# A helical minibinder against an Aha1-like C-terminal domain

A phenylalanine near the end of the target chain offered a binder both an aromatic ring to lean on and backbone atoms for hydrogen bonding. It belonged to an Activator of Hsp90 ATPase homologue 1/2-like C-terminal domain-containing protein, and its partner here was a 76-residue minibinder with two helices. Every structure and binding outcome below came from a predictive model, and none was measured.

Target sequence: MKDFKKYFIIPATPDEVYLALTTEITARLWTGDEASIDPVEGGEFSMWDGAIIGKFISLEPGKKIVQQWYFGEQEEPSIVTLKLHEHKKGTSLEVNHLHIPDEAFDDIAEGWTNPYMASLIEFYEED

Starting binder: DKDEEREEKLEKLEKKLERVLDFMEEMIEEFVEDLGKAEDDESAEKIIEEYEDLDEFFLSKIDRLEKKIEEIRRKQ

Predicted starting complex, target first:
């Protein structure tokens, strides 16, 4: 199992980014794909028409989201921590993804940049 | 050709605005449905608060898009 950590600058406020990451209708809008999101502790989510499936572990509005991503049978749960901080260009979004299965790591690491954060950034770009 | 680039940018922004407006309409329909199913005042208040956050999200995005479209049109 491998870990991934990267920062992304999103041209939107932390509250806007938090809402985009936790609300079904906004996720359908900025991803352009089917999404289902129940934004409560233990609530499940699915994004990009089932390419990403998991549940929320904890939610701190405008600040922090902790998720478990499902990769099938695992000895250690795959844990995503998303931290949001104000940045002069919008939001500094920290992705910390622990316990990625070795066979999935390259796909997941690339997937965080494209399509995940690229889609979110493109949604808020106005030029 | 700068005129062609400006027209292409305007078309992309207008399509994005139309898409945002369509999703906002869907959100409003879902809000009305959820509010109609609320069983008590506390549940209705939580739904209203959630709708207000989403309303602000959509209106903010619409405002930014409309301002950019207007800016491009007025430079003609």

That phenylalanine, F123, lay beside the target's acidic E122, E125, E126 and D127. The site also included a helical stretch from E16 to L29, largely nonpolar but carrying R28. Each round mutated the template, the best design so far, beginning with the starting binder.

## The central side chains of the two helices

Round 1 combined K12->E, R19->Y and F57->I. Binder K12 had no steady contact, while R19 lay against target L29 and hydrogen-bonded to the backbone of R28 and L29. Binder F57 touched target L19, A20, T26, F123 and Y124. The variant underperformed the template in silico. E12 made no contact, Y19 kept only the packing on L29, and I57 reached only L19 and F123. Binder K16, S60 and R64 also lost polar contacts, although R64 gained one to the F123 backbone. No single mutation could be blamed.

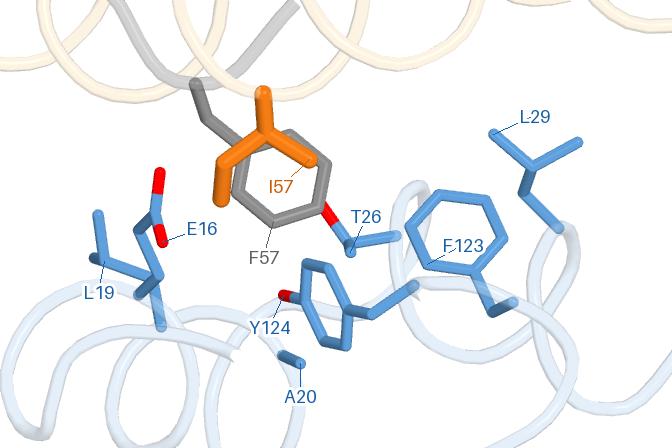
F57->I near target L19, A20, T26 and F123, with the old side chain gray, the new one orange and target residues blue. Only one of the repeated predictions is pictured each time, with dashes for its possible hydrogen bonds; a bond that most other predictions lack is treated as absent in the text.

Round 2 applied F57->I alone to the ring that spanned target L19, T26 and F123. The predicted effect was strongly negative, and the model could no longer place the binder with confidence. Isoleucine is hydrophobic too, but probably lacked the reach and broad face needed to bridge these residues.

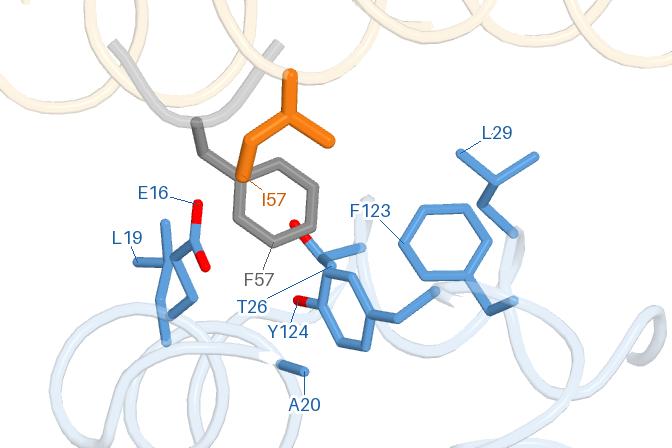
F57->I among target L19, A20, T26, F123 and Y124.

In round 3, R19->L replaced the binder arginine that bonded to the backbone of target R28 and L29. By the model, this variant was far less likely to bind, and no reliable complex emerged. Leucine might still have packed on L29, but its side chain could not donate a hydrogen bond.

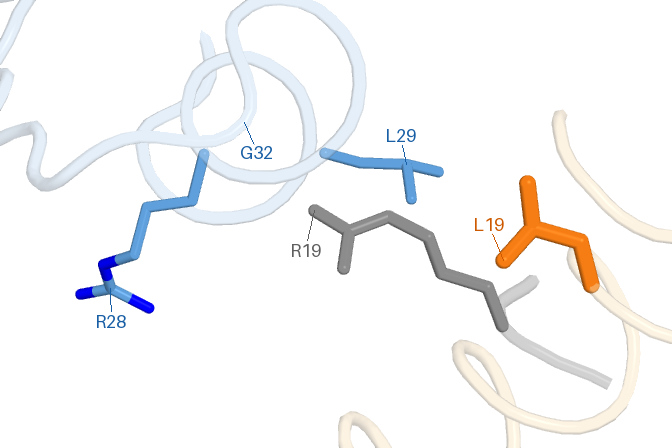
R19->L beside target R28, L29 and G32.

## The polar rim and its neighbors

Round 4 paired K9->R with D55->G. Binder K9 rested against target D127, and D55 had no lasting contact. The predicted effect was positive, and the variant became the template. R9 hydrogen-bonded to the D127 backbone, while G55 touched nothing on the target. Arginine's guanidinium group plausibly suited this acidic tail, as might the removal of a negative charge, but the two mutations were never separated.

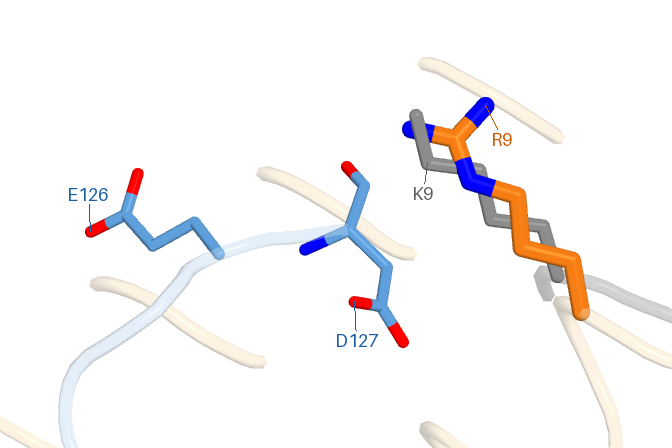
K9->R near target E126 and D127.

Round 5 brought together E26->A and F57->I. Binder E26 packed on target I25 and formed a salt bridge with R28, while F57 now touched L19, T26 and F123. The pair underperformed badly in silico, leaving the binder's position uncertain. Since F57->I had been damaging alone, the cost of the alanine could not be judged.

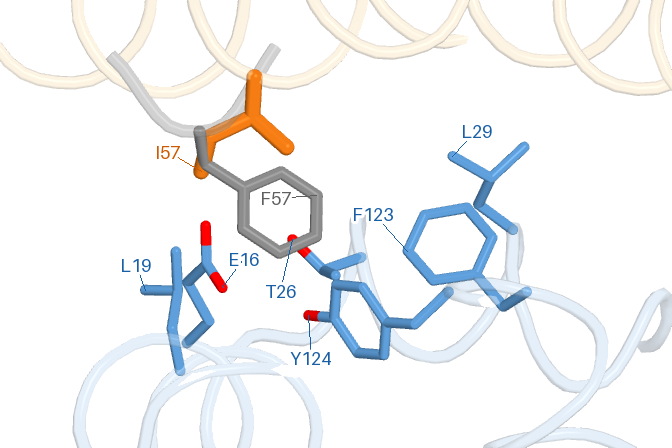
F57->I near target L19, T26 and F123.

R64->Y, in round 6, changed a binder residue that formed salt bridges with target E16 and E126. The model rated binding much less likely and gave no dependable arrangement. A neutral ring was presumably a poor substitute for a flexible cation between these carboxylates.

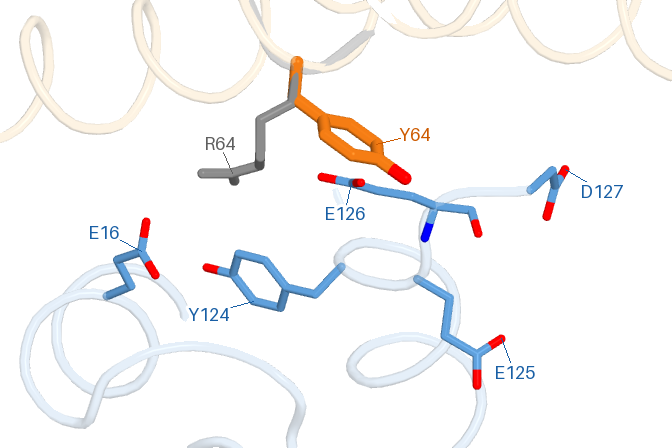
R64->Y, overlaid on the template's pose, with target E16, Y124 and E126.

Round 7 tested E26->V by itself, at the binder glutamate that met target I25 and R28. Its predicted effect was sharply negative, with no trustworthy complex. Valine could not pair with R28, and its branched side chain is also less favorable in a helix, so either loss may have mattered.

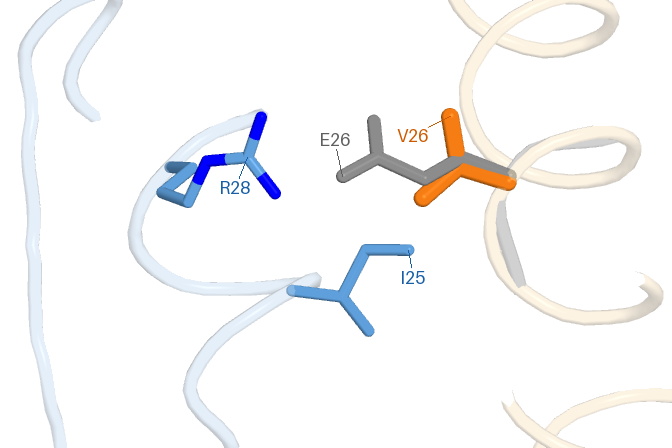
E26->V, superimposed on the template's pose, beside target I25 and R28.

Round 8 combined E30->Q, F57->I and S60->G. Binder E30 only grazed target I25, S60 only grazed E16, and F57 lay on L19, T26 and F123. In silico the variant fell far below the template and could not be confidently docked. The missing ring could have explained this alone, though glycine may also have loosened helix 2.

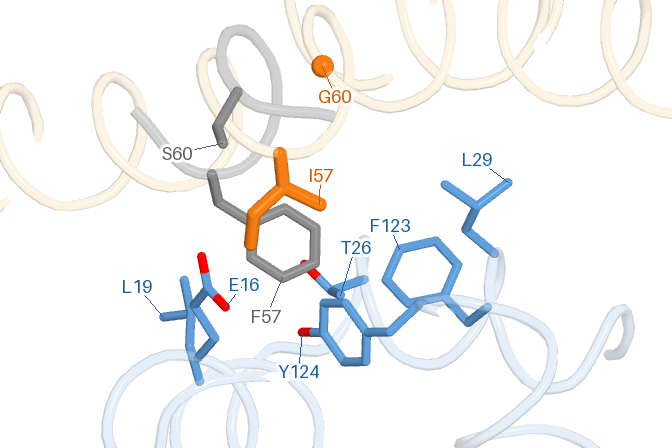
F57->I and S60->G near target E16, L19, T26 and F123.

## Around target L29 and the F123 backbone

Round 9 introduced R19->K, F23->M and E26->N. Binder R19 bonded to the backbone of target R28 and touched L29, F23 covered I25, R28 and L29, and E26 met I25 and R28. The variant was far less likely to bind, by the model, and the binder shifted. K19 now formed a salt bridge with target E122, M23 packed on F123, and N26 had no steady partner. Binder M27 moved onto L29 and E30 onto I25 and R28, while R9, V20 and L54 lost their contacts. Changing these neighbors together apparently removed what had held helix 1 in register.

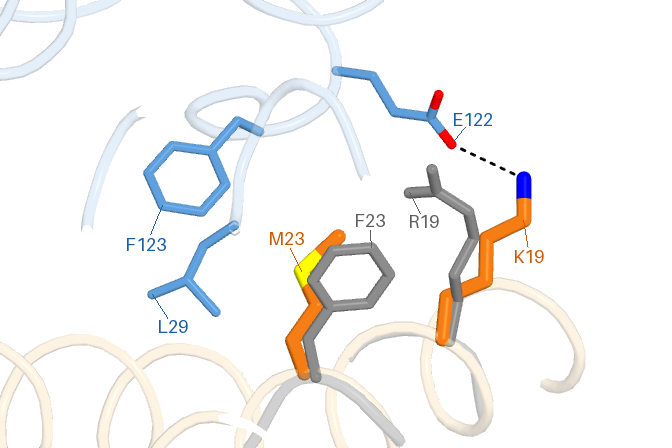
F23->M and R19->K, with the old binder laid onto the new pose, near target L29, E122 and F123.

In round 10, K16->A accompanied K61->G. Binder K16 hydrogen-bonded to the backbone of target E122, and K61 bonded to the backbone of F123 while packing against that residue. The predicted effect was heavily negative, and no convincing pose remained. Lysines are well suited to the exposed carbonyls at the end of a helix, which may explain the loss, but their separate contributions were unresolved.

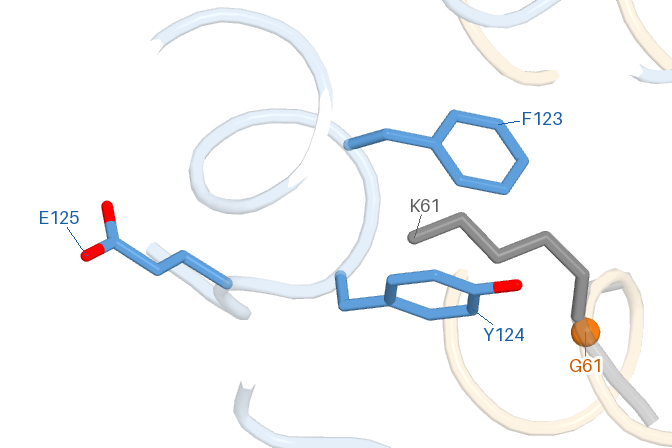
K61->G, placed on the template's pose, near target F123, Y124 and E125.

Round 11 made R19->Y alone, where the binder's arginine bonded to the target R28 backbone and lay against L29. This variant outperformed the template in silico and replaced it. Y19 both packed on L29 and hydrogen-bonded to its backbone. Binder F57 gained contact with target E16 and A20, while R9 lost its bond to D127 and V20 its packing on L29. Tyrosine seemed to combine a broad nonpolar face with the polar tip that leucine lacked. Its benefit had probably been masked by F57->I in round 1.

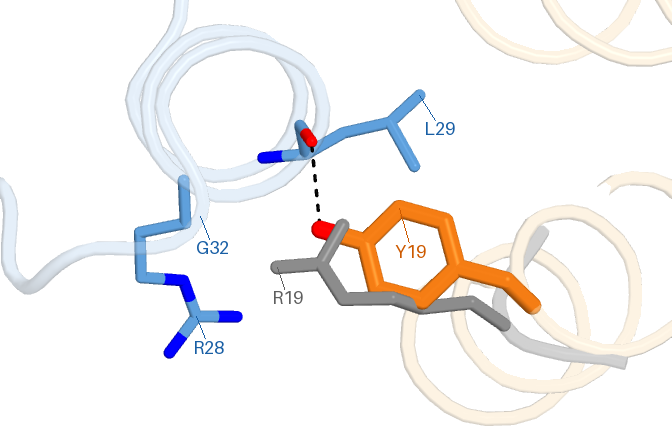
R19->Y beside target R28, L29 and G32.

## The surface from target T23 to L29

Round 12 shortened the binder leucine that packed on target T23, through L54->A. Binding became much less likely in the model, which found no secure placement. Alanine favors helices, so lost nonpolar coverage was a likelier cause than a damaged fold.

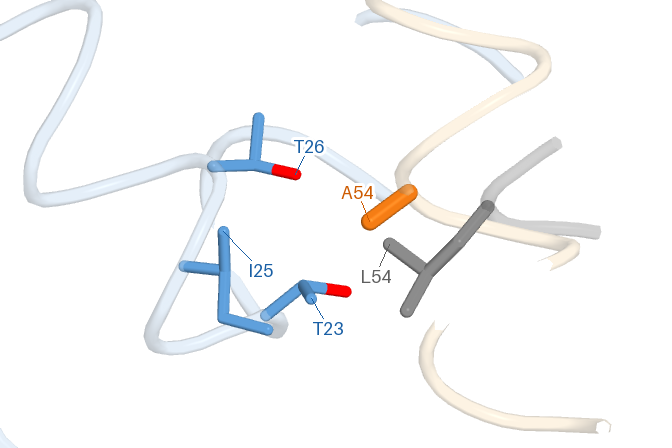
L54->A near target T23, I25 and T26.

Round 13 joined F23->L with D34->A. Binder F23 lay on target R28 and L29, whereas D34 had no regular partner. The variant greatly underperformed in silico, and its pose was unresolved. Suspicion fell on the lost ring, although this pair could not establish that.

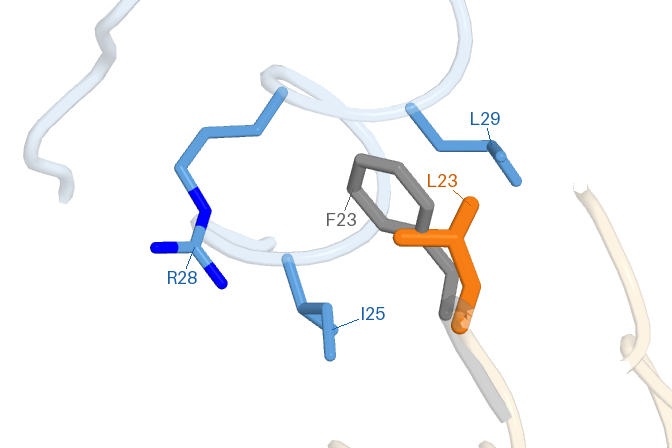
F23->L, overlaid on the template's pose, with target I25, R28 and L29.

Round 14 made E29->Q, E42->M and E50->H, at binder glutamates with no steady target contact. By the model, the result was more likely to bind, and it was carried forward as the template. H50 just brushed target T23, Q29 and M42 stayed clear of the target, and binder F58 lost its packing on I25. These contacts did not explain the gain. Less negative charge may have helped against an acidic target, but no mutation was isolated.

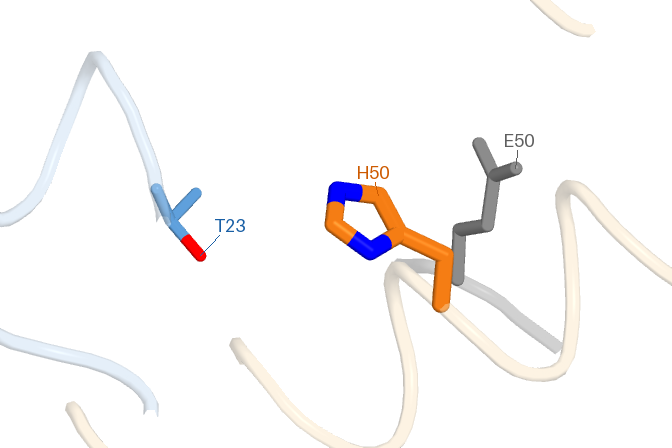
E50->H beside target T23.

## The aromatic contacts and their surroundings

Round 15 combined L35->M, F57->I and E71->K. Binder L35 and E71 had no steady contacts, while F57 touched target E16, L19, A20, T26 and F123. The predicted effect was negative. M35 and K71 stayed off the target, and I57 failed to reach A20 and T26, as in round 1. Binder R64 gained a bond to the F123 backbone and K68 reached D127, but Y19 and S60 lost hydrogen bonds and L54 left I25. The new contacts at the target's tail apparently could not compensate for a thinner center.

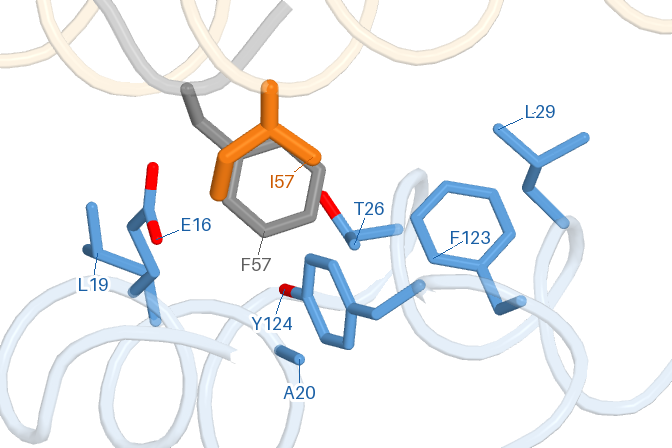
F57->I among target E16, L19, A20, T26 and F123.

Round 16 introduced Y19->F, F23->V and H50->T. Binder Y19 packed on target L29 and bonded to its backbone, F23 covered R28 and L29, and H50 lightly touched T23. The variant did far worse in silico and yielded no credible complex. Losing the hydroxyl at 19 and losing the ring at 23 were both plausible causes.

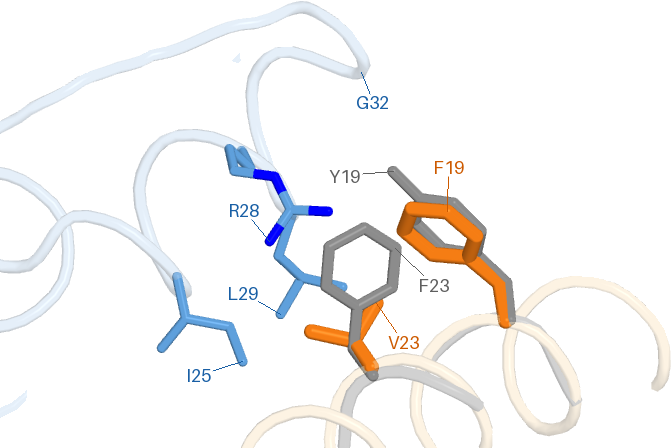
Y19->F and F23->V, laid onto the template's pose, near target I25, R28 and L29.

Round 17 applied F23->L alone to the binder ring lying over target R28 and L29. The predicted effect was severely negative, with no settled pose, so this mutation could have accounted for round 13. A flat ring probably covered the arginine and leucine side chains better than a smaller, branched group could.

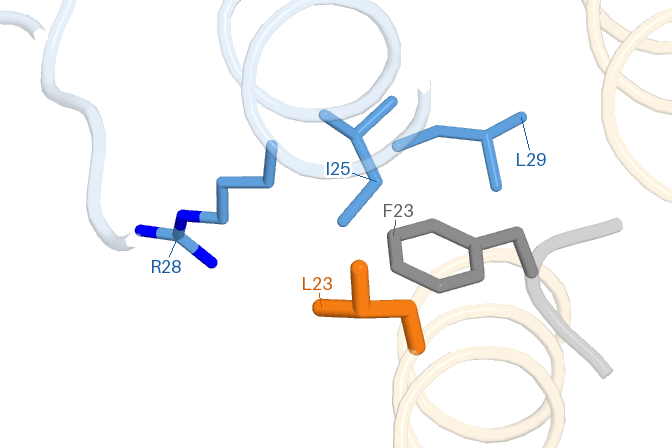
F23->L beside target I25, R28 and L29.

Round 18 combined L13->F, V20->L and F57->I. Binder L13 skimmed target E126, V20 skimmed L29 and F123, and F57 spanned E16, L19, A20, T26 and F123. The model judged binding far less likely and could not position the binder reliably. Extra bulk on helix 1 did not make up for the mutation at 57, though its own effect remained unknown.

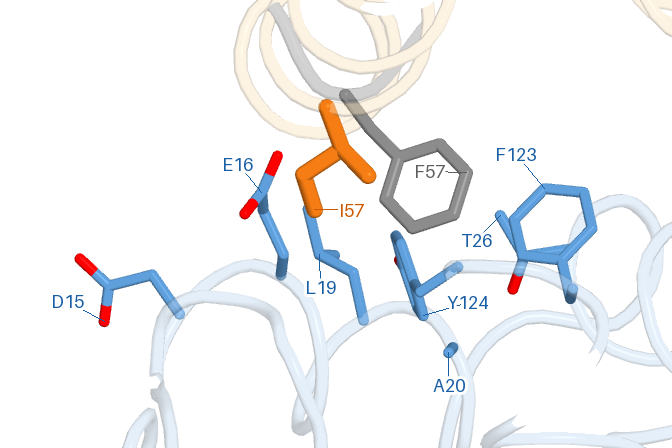
F57->I, superimposed on the template's pose, among target E16, L19, A20, T26 and F123.

## The assembled interface

The best design was that of round 14, carrying K9->R, R19->Y, E29->Q, E42->M, E50->H and D55->G. It far outperformed the starting binder in silico, and its interface was predicted with confidence.

Final binder: DKDEEREERLEKLEKKLEYVLDFMEEMIQEFVEDLGKAEDDMSAEKIIEHYEDLGEFFLSKIDRLEKKIEEIRRKQ

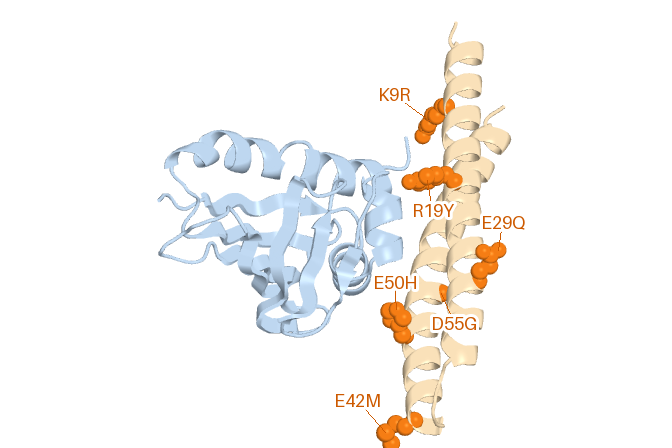
The whole final complex, with the target pale blue, the binder pale orange and side chains that differ from the start as orange spheres.

The predictions favored an aromatic center: binder F57 bridging target L19, A20, T26 and F123, and binder F23 covering R28 and L29. At binder position 19 they preferred tyrosine, which both packed on target L29 and bonded to its backbone. They also favored keeping the bulk of binder L54 against target T23 and I25.

Around that center, the model preferred complementary charges, with binder E26 facing target R28 and binder R64 facing target E16. Support was less direct for binder K16 and K61 at the backbone around target F123, for R9 near D127, and for fewer acidic residues elsewhere on the binder, since these were only tested in combinations. The changes to avoid, by these predictions, were smaller aliphatic side chains at binder positions 19, 23, 54 and 57, and neutral replacements for the salt-bridging E26 and R64.